Client: Which surface does the binder cover?

Consultant: A mostly helical face of an HPt domain-containing protein from Vibrio, where a hydrophobic patch lies beside several acidic residues. Every structure and outcome here is predicted, not measured.

Client: The target sequence is: MMPENERLVIQQETHYFIQELCDGDVDDALGLIEELSVHANTLIRDSDSKSHLDSAIHKISGSCGVMGFDTLAATLKHLQRNASSSSLIAEQFNTMLARYISLIKSEY

The starting nanobody, numbered sequentially rather than by an antibody scheme, is: QLQLVESGGGLVQAGGSMRLSCAASGSTTDRIWGWHRQAPGKQRELVAAILGGNANYDDSVKGRFTISRDNTKNTVYLQMNSLKVEDTAVYYCARTRLPLSDDGYWGQGTQVTVSS

Computed backbone of the complex, before any changes:
């Protein structure tokens, strides 16, 4: 269950992403999110050390930041600080990304 | 087909500044400009990326480097201030769908050398 304030913030982030960064092109926006999903999960799964996982999280967080997904970036950084396993990080990343996708599909 | 040409690299003393430019000709649907760098013996790493007006930076360059673009010239810039010897690398501009991906269009690279 998503807290009410978090849902509103994610909704604002998806609106900004679609309207301001993707010029209102919803299909292109969803395509970029799918590419983010594939690449991020690959980076996490291929991490074979704490150092490699930290590097992966840094890259994924940076990509999220460029796309305006600040809540997702912050969640990844939080999980990193708590020494979370790669499997937990992937699970939480995918759960949150699904929220972005769901809000985009419901609004557009 | 998109072609990218970097310029502005060279030799600079530590603490100095340098501005890289990358001009594009042609067209693409890829939206993200990126600057990457590869130091000797290291893997290529993303330094900065910009999508629309939204920029993000590697932690090692935050506060020192600024990515910007000029849509009228189809050009992206990297302003590099407070340069360190550790910034020595070949710098590549790229136009990609995602900053994580090596797919897309890449320049040939420009050498930046920071001397102590």

Binder Gly53, in CDR2, grazes target Leu21. How is binding affected by Gly53 to Arg?

Consultant: It isn't, really, in the prediction, so glycine stays. The arginine only brushes target Tyr16, probably too lightly to matter.

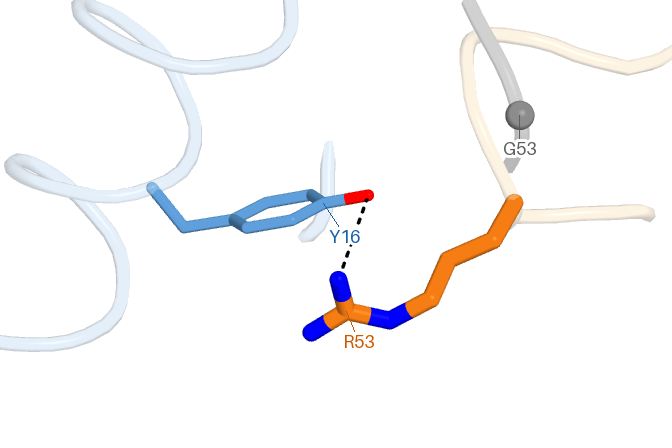
Gly53 to Arg near target Tyr16, with the old residue gray, the new orange and the target blue. Throughout, dashed lines are the polar contacts of just the one model drawn; some don't hold up in repeat predictions, and the text doesn't count them.

Client: Gly52 grazes target Leu21. Asn54 touches it too and hydrogen-bonds to the target backbone at Gly65 and Val66. Arg97 contacts target Leu32 and forms salt bridges with Asp28 and Glu35. Is binding lower or higher after Gly52 to Met, Asn54 to Thr and Arg97 to Met?

Consultant: Far lower, as modelled. No reliable pose emerges, and no single substitution can be blamed.

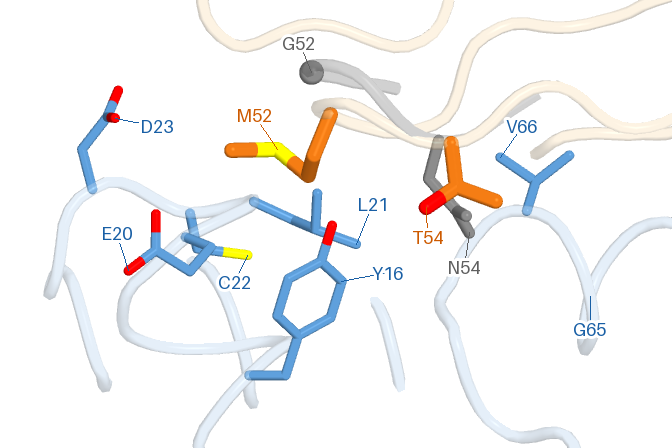
Asn54 to Thr and Gly52 to Met, overlaid on the earlier pose near target Leu21, Gly65 and Val66.

Client: Classify Gly52 to Leu alone, beside target Leu21: affinity-enhancing, affinity-reducing or neutral?

Consultant: Affinity-reducing, by prediction. The binder's placement becomes uncertain; perhaps a purely hydrophobic side chain suits this spot poorly.

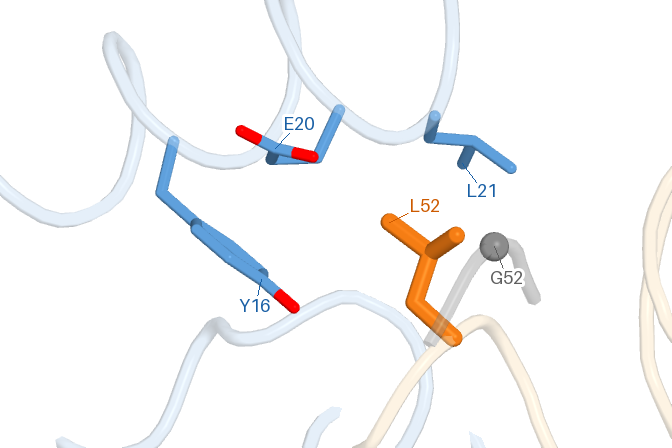
Gly52 to Leu near target Tyr16, Glu20 and Leu21.

Client: Binder Asp58 hydrogen-bonds to target His58. Does Asp58 to His gain or lose affinity?

Consultant: Neither; predicted affinity is about the same, and aspartate stays. The new histidine touches target His58 without that bond, while binder Leu46 gains a backbone bond to it, possibly compensating.

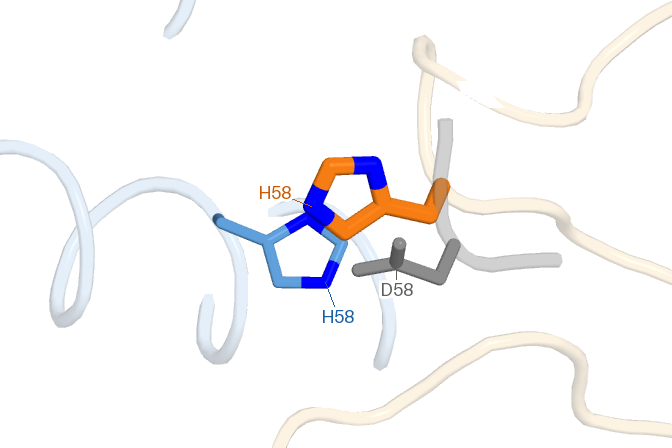
Binder Asp58 to His beside target His58.

Client: In CDR3, Leu98 rests against target Glu35 and Leu36. What does Leu98 to Asn do to binding?

Consultant: It improves predicted binding and becomes the running best. Asparagine contacts target Glu35 and His39, polar neighbours that may suit a small amide, although binder Arg97 loses its bridge to Glu35.

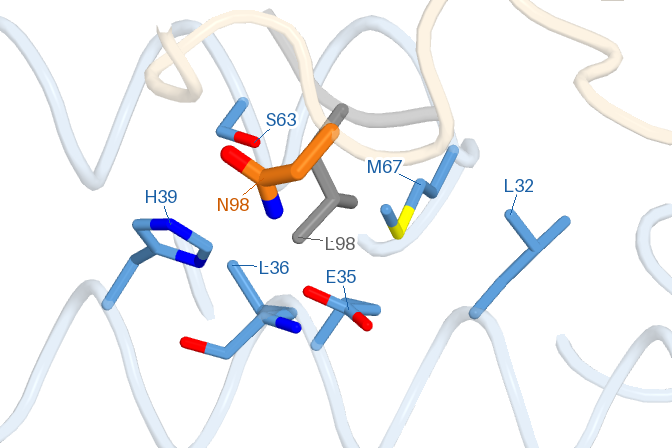
Leu98 to Asn near target Glu35, Leu36 and His39.

Client: With Asn98 against target Glu35 and His39, is binding lower or higher after Asn98 to Glu?

Consultant: Lower, as computed. Glutamate hydrogen-bonds to target His39 but sits close to Glu35, and repulsion between the acids likely outweighs that bond.

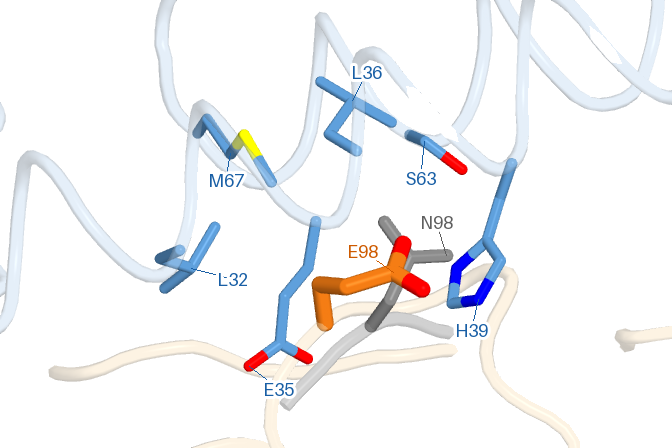
Asn98 to Glu near target Glu35 and His39.

Client: Asn54 bonds to the target backbone at Gly65 and Val66. How would you classify Asn54 to Ile?

Consultant: As strongly affinity-reducing in the prediction, with no dependable pose. Isoleucine's side chain cannot form those hydrogen bonds, which suggests they anchor CDR2.

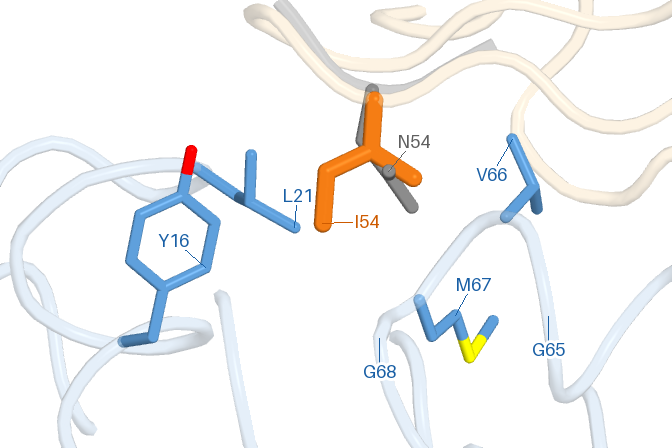
Asn54 to Ile near target Leu21, Gly65 and Val66.

Client: Back at Asn98, beside target Glu35 and His39, does Asn98 to Gln gain or lose affinity?

Consultant: It loses predicted affinity. The longer amide bonds to the backbone of target Leu32 but leaves His39. Although binder Arg97 regains its bridge to target Glu35, the extra length apparently fits less well.

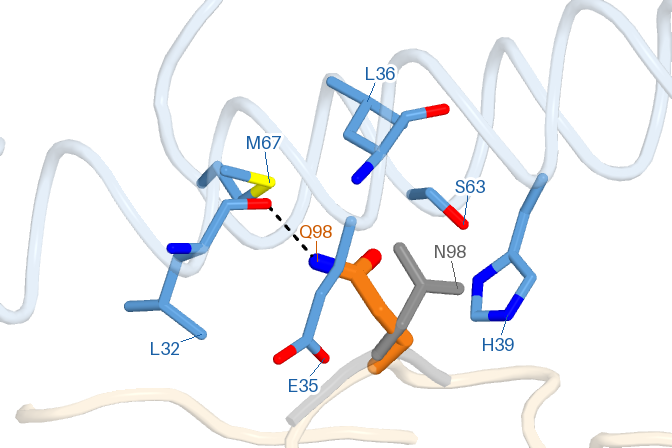
Asn98 to Gln near target Leu32, Glu35 and His39.

Client: In CDR1, Arg31 forms salt bridges with target Asp23 and Asp28 and bonds to the Cys22 backbone. How is binding affected by Arg31 to Phe?

Consultant: Very negatively, as modelled. Phenylalanine finds no lasting contact, and binder Arg97 loses target Asp28 and Leu32. This acidic corner probably needs a positive partner.

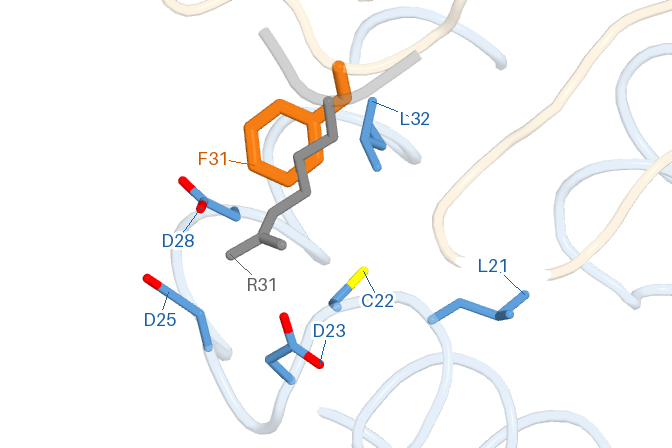
Arg31 to Phe near target Cys22, Asp23 and Asp28.

Client: Leu51 nestles against target Phe17, Leu21 and Met67. Is binding lower or higher after Leu51 to Trp?

Consultant: Predicted binding is far lower. Tryptophan reaches target Leu32 and bonds to the Leu21 backbone, but leaves Met67, while binder Arg31 loses its bridge to target Asp23. The bulky ring may dislodge its neighbours.

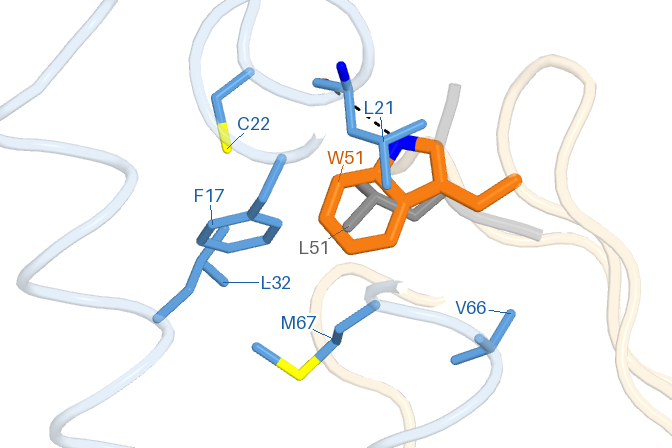
Leu51 to Trp near target Phe17, Leu21, Leu32 and Met67.

Client: Arg97 currently pairs with target Asp28 and touches Leu32. Which class does Arg97 to Lys fall into?

Consultant: Affinity-enhancing, by prediction, so it joins Asn98 in the running best. Lysine lies against target Leu32 and Glu35 without a salt bridge. Binder Ile32 gains target Leu32, and binder Asn54 bonds to target Tyr16, though some other contacts go. The smaller cation may let neighbouring loops settle.

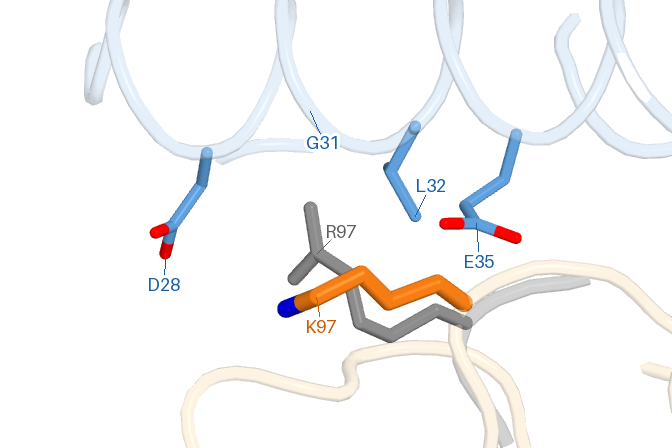
Arg97 to Lys near target Asp28, Leu32 and Glu35.

Client: Binder Ile32 touches target Leu32, binder Leu51 the hydrophobic patch, and binder Ser101 target His39. Is affinity gained or lost with Ile32 to Leu, Leu51 to Tyr and Ser101 to Arg?

Consultant: Much is lost in the prediction, and no trustworthy pose remains. Another large ring at 51 could contribute, but the effects cannot be separated.

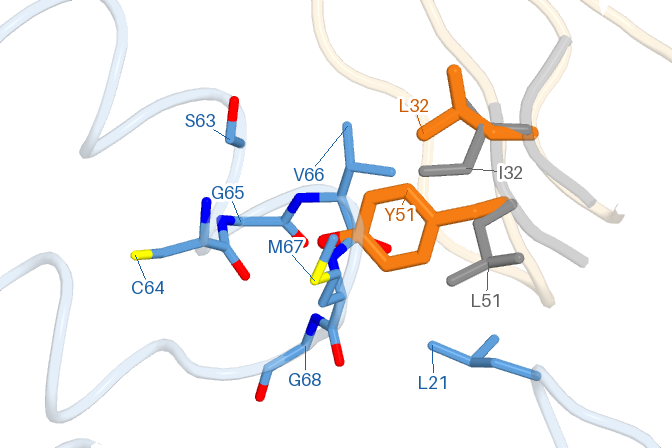
Leu51 to Tyr and Ile32 to Leu, overlaid on the earlier pose near target Leu21, Val66 and Met67.

Client: Asn56 lies on target Gly62 and Val66. How does Asn56 to Tyr affect binding?

Consultant: Negatively, as computed. Tyrosine keeps the same partners, but binder Asn54 loses target Tyr16 and binder Lys97 loses target Leu32, so the cost may be indirect.

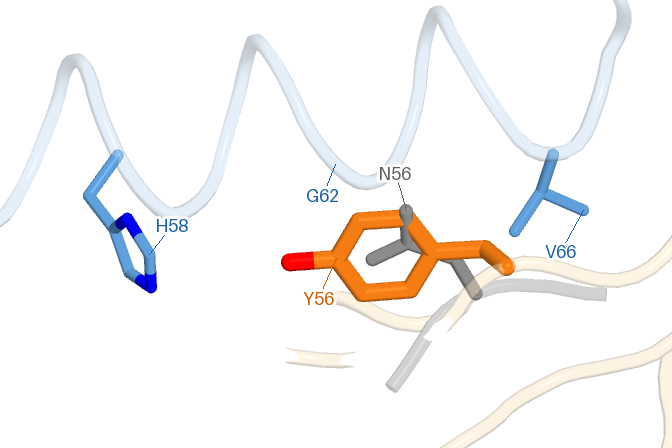
Asn56 to Tyr near target His58, Gly62 and Val66.

Client: Asn98 now touches only target His39. Is binding lower or higher after reverting Asn98 to Leu?

Consultant: Far lower, as modelled. Leucine adds target Glu35 and Leu36, yet binder Ile32 and Leu51 lose target Leu32, and binder Arg31 loses its bond to target Cys22. In this pose, leucine seems to fit at its neighbours' expense.

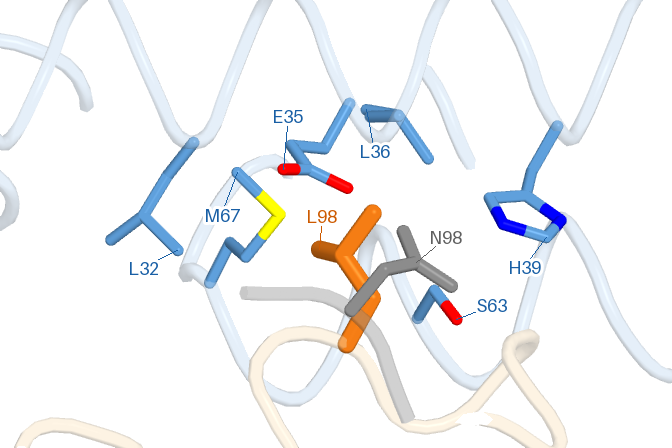
Asn98 to Leu near target Glu35, Leu36 and His39.

Client: Arg31 spans target Asp23 and Asp28. Classify Arg31 to Lys.

Consultant: It is predicted to be affinity-reducing. Lysine holds only target Asp28, suggesting that arginine's reach and forked tip matter alongside its charge.

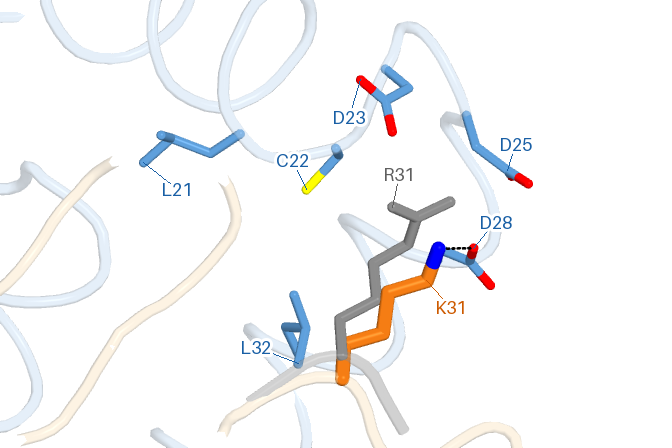
Arg31 to Lys near target Asp23 and Asp28.

Client: Does Asn98 to Ala, removing the amide beside target His39, gain or lose affinity?

Consultant: It loses computed affinity. Alanine touches only target Glu35, and binder Lys97 loses target Leu32 and Glu35. Small size alone is apparently not enough.

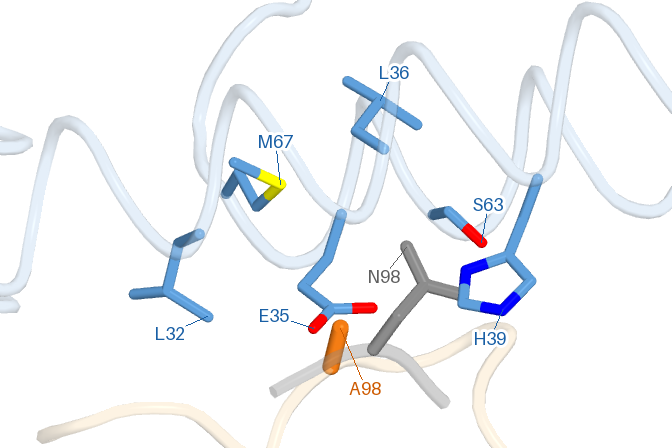
Asn98 to Ala near target Glu35 and His39.

Client: How is binding affected by Arg31 to Thr, again opposite target Asp23 and Asp28?

Consultant: Negatively, in the prediction. Threonine makes no consistent contact, presumably being too short and lacking the charge.

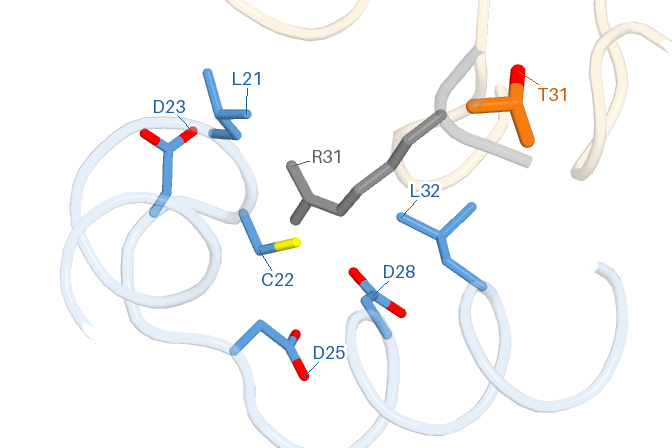
Arg31 to Thr near target Cys22, Asp23 and Asp28.

Client: Binder Ile32 and Lys97 share target Leu32, the lysine also meets target Glu35, and binder Asn56 covers target Gly62 and Val66. Is binding lower or higher after Ile32 to Tyr, Asn56 to Phe and Lys97 to Leu?

Consultant: Far lower, by prediction. Without a credible pose, the contacts cannot say why.

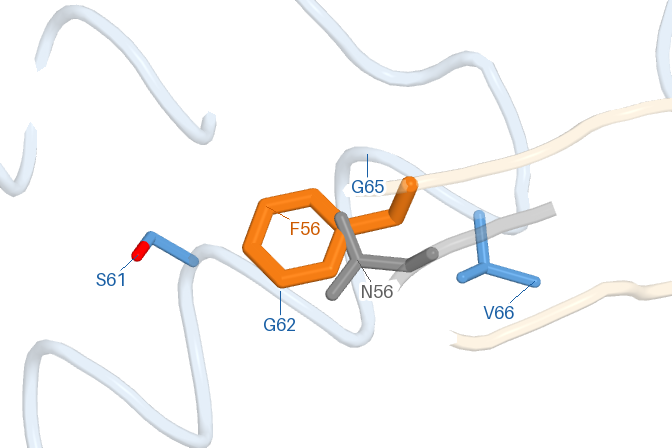
Asn56 to Phe near target Gly62, Gly65 and Val66.

Client: Gly52 grazes target Leu21, binder Asn56 covers target Gly62 and Val66, and binder Asn98 meets target His39. Classify the variant combining Gly52 to Lys, Asn56 to Tyr and Asn98 to Leu.

Consultant: Affinity-enhancing, as modelled, and it becomes the running best. The pose shifts. Lys52 lies along target Leu21 and takes over the salt bridge to Asp23 from binder Arg31. Tyr56 adds target Gly65, and binder Leu98 sits among target Leu32, Glu35, Leu36 and Met67. Binder Leu46 and Ala49 also gain contacts.

Tyr56 and Leu98 each lower predicted binding alone, so they probably depend on the shifted pose. Lys52 may promote that shift, but no variant isolates it.

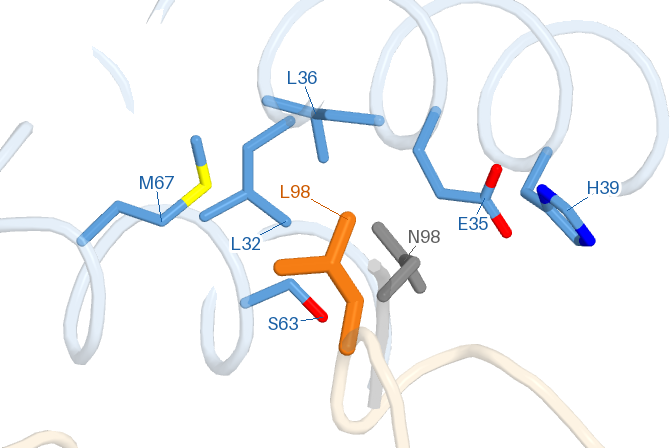
Asn98 to Leu near target Leu32, Glu35, Leu36 and Met67.

Client: Which design is best overall?

Consultant: That one, with a confidently modelled interface and far better predicted binding than the start. It carries Gly52 to Lys, Asn56 to Tyr and Arg97 to Lys, with the original Leu98 restored: QLQLVESGGGLVQAGGSMRLSCAASGSTTDRIWGWHRQAPGKQRELVAAILKGNAYYDDSVKGRFTISRDNTKNTVYLQMNSLKVEDTAVYYCARTKLPLSDDGYWGQGTQVTVSS

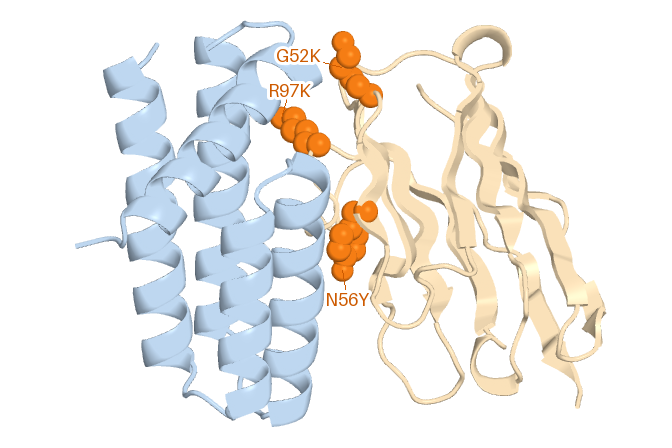
The final complex, with the target pale blue, the binder pale orange and side chains that differ from the start as orange spheres.

Client: What does this target want from a binder?

Consultant: The predictions favor positive charges facing the acidic corner: binder Arg31 at target Asp28 and, in the final pose, binder Lys52 at target Asp23. They prefer lysine to arginine at binder position 97, and asparagine at 54 to bond with the target backbone. Binder Leu51, Pro99 and Leu100 supply nonpolar packing, while Gln43, Leu46 and Asp58 add hydrogen bonds to the target helix bearing His58. Binder positions 56 and 98 depend on context: asparagines in the earlier pose, tyrosine and leucine alongside Lys52.

They disfavor replacing binder Arg31, especially with something uncharged, as well as a bulky ring at 51, a hydrophobic side chain at 52 or 54, and an acid at 98 beside target Glu35.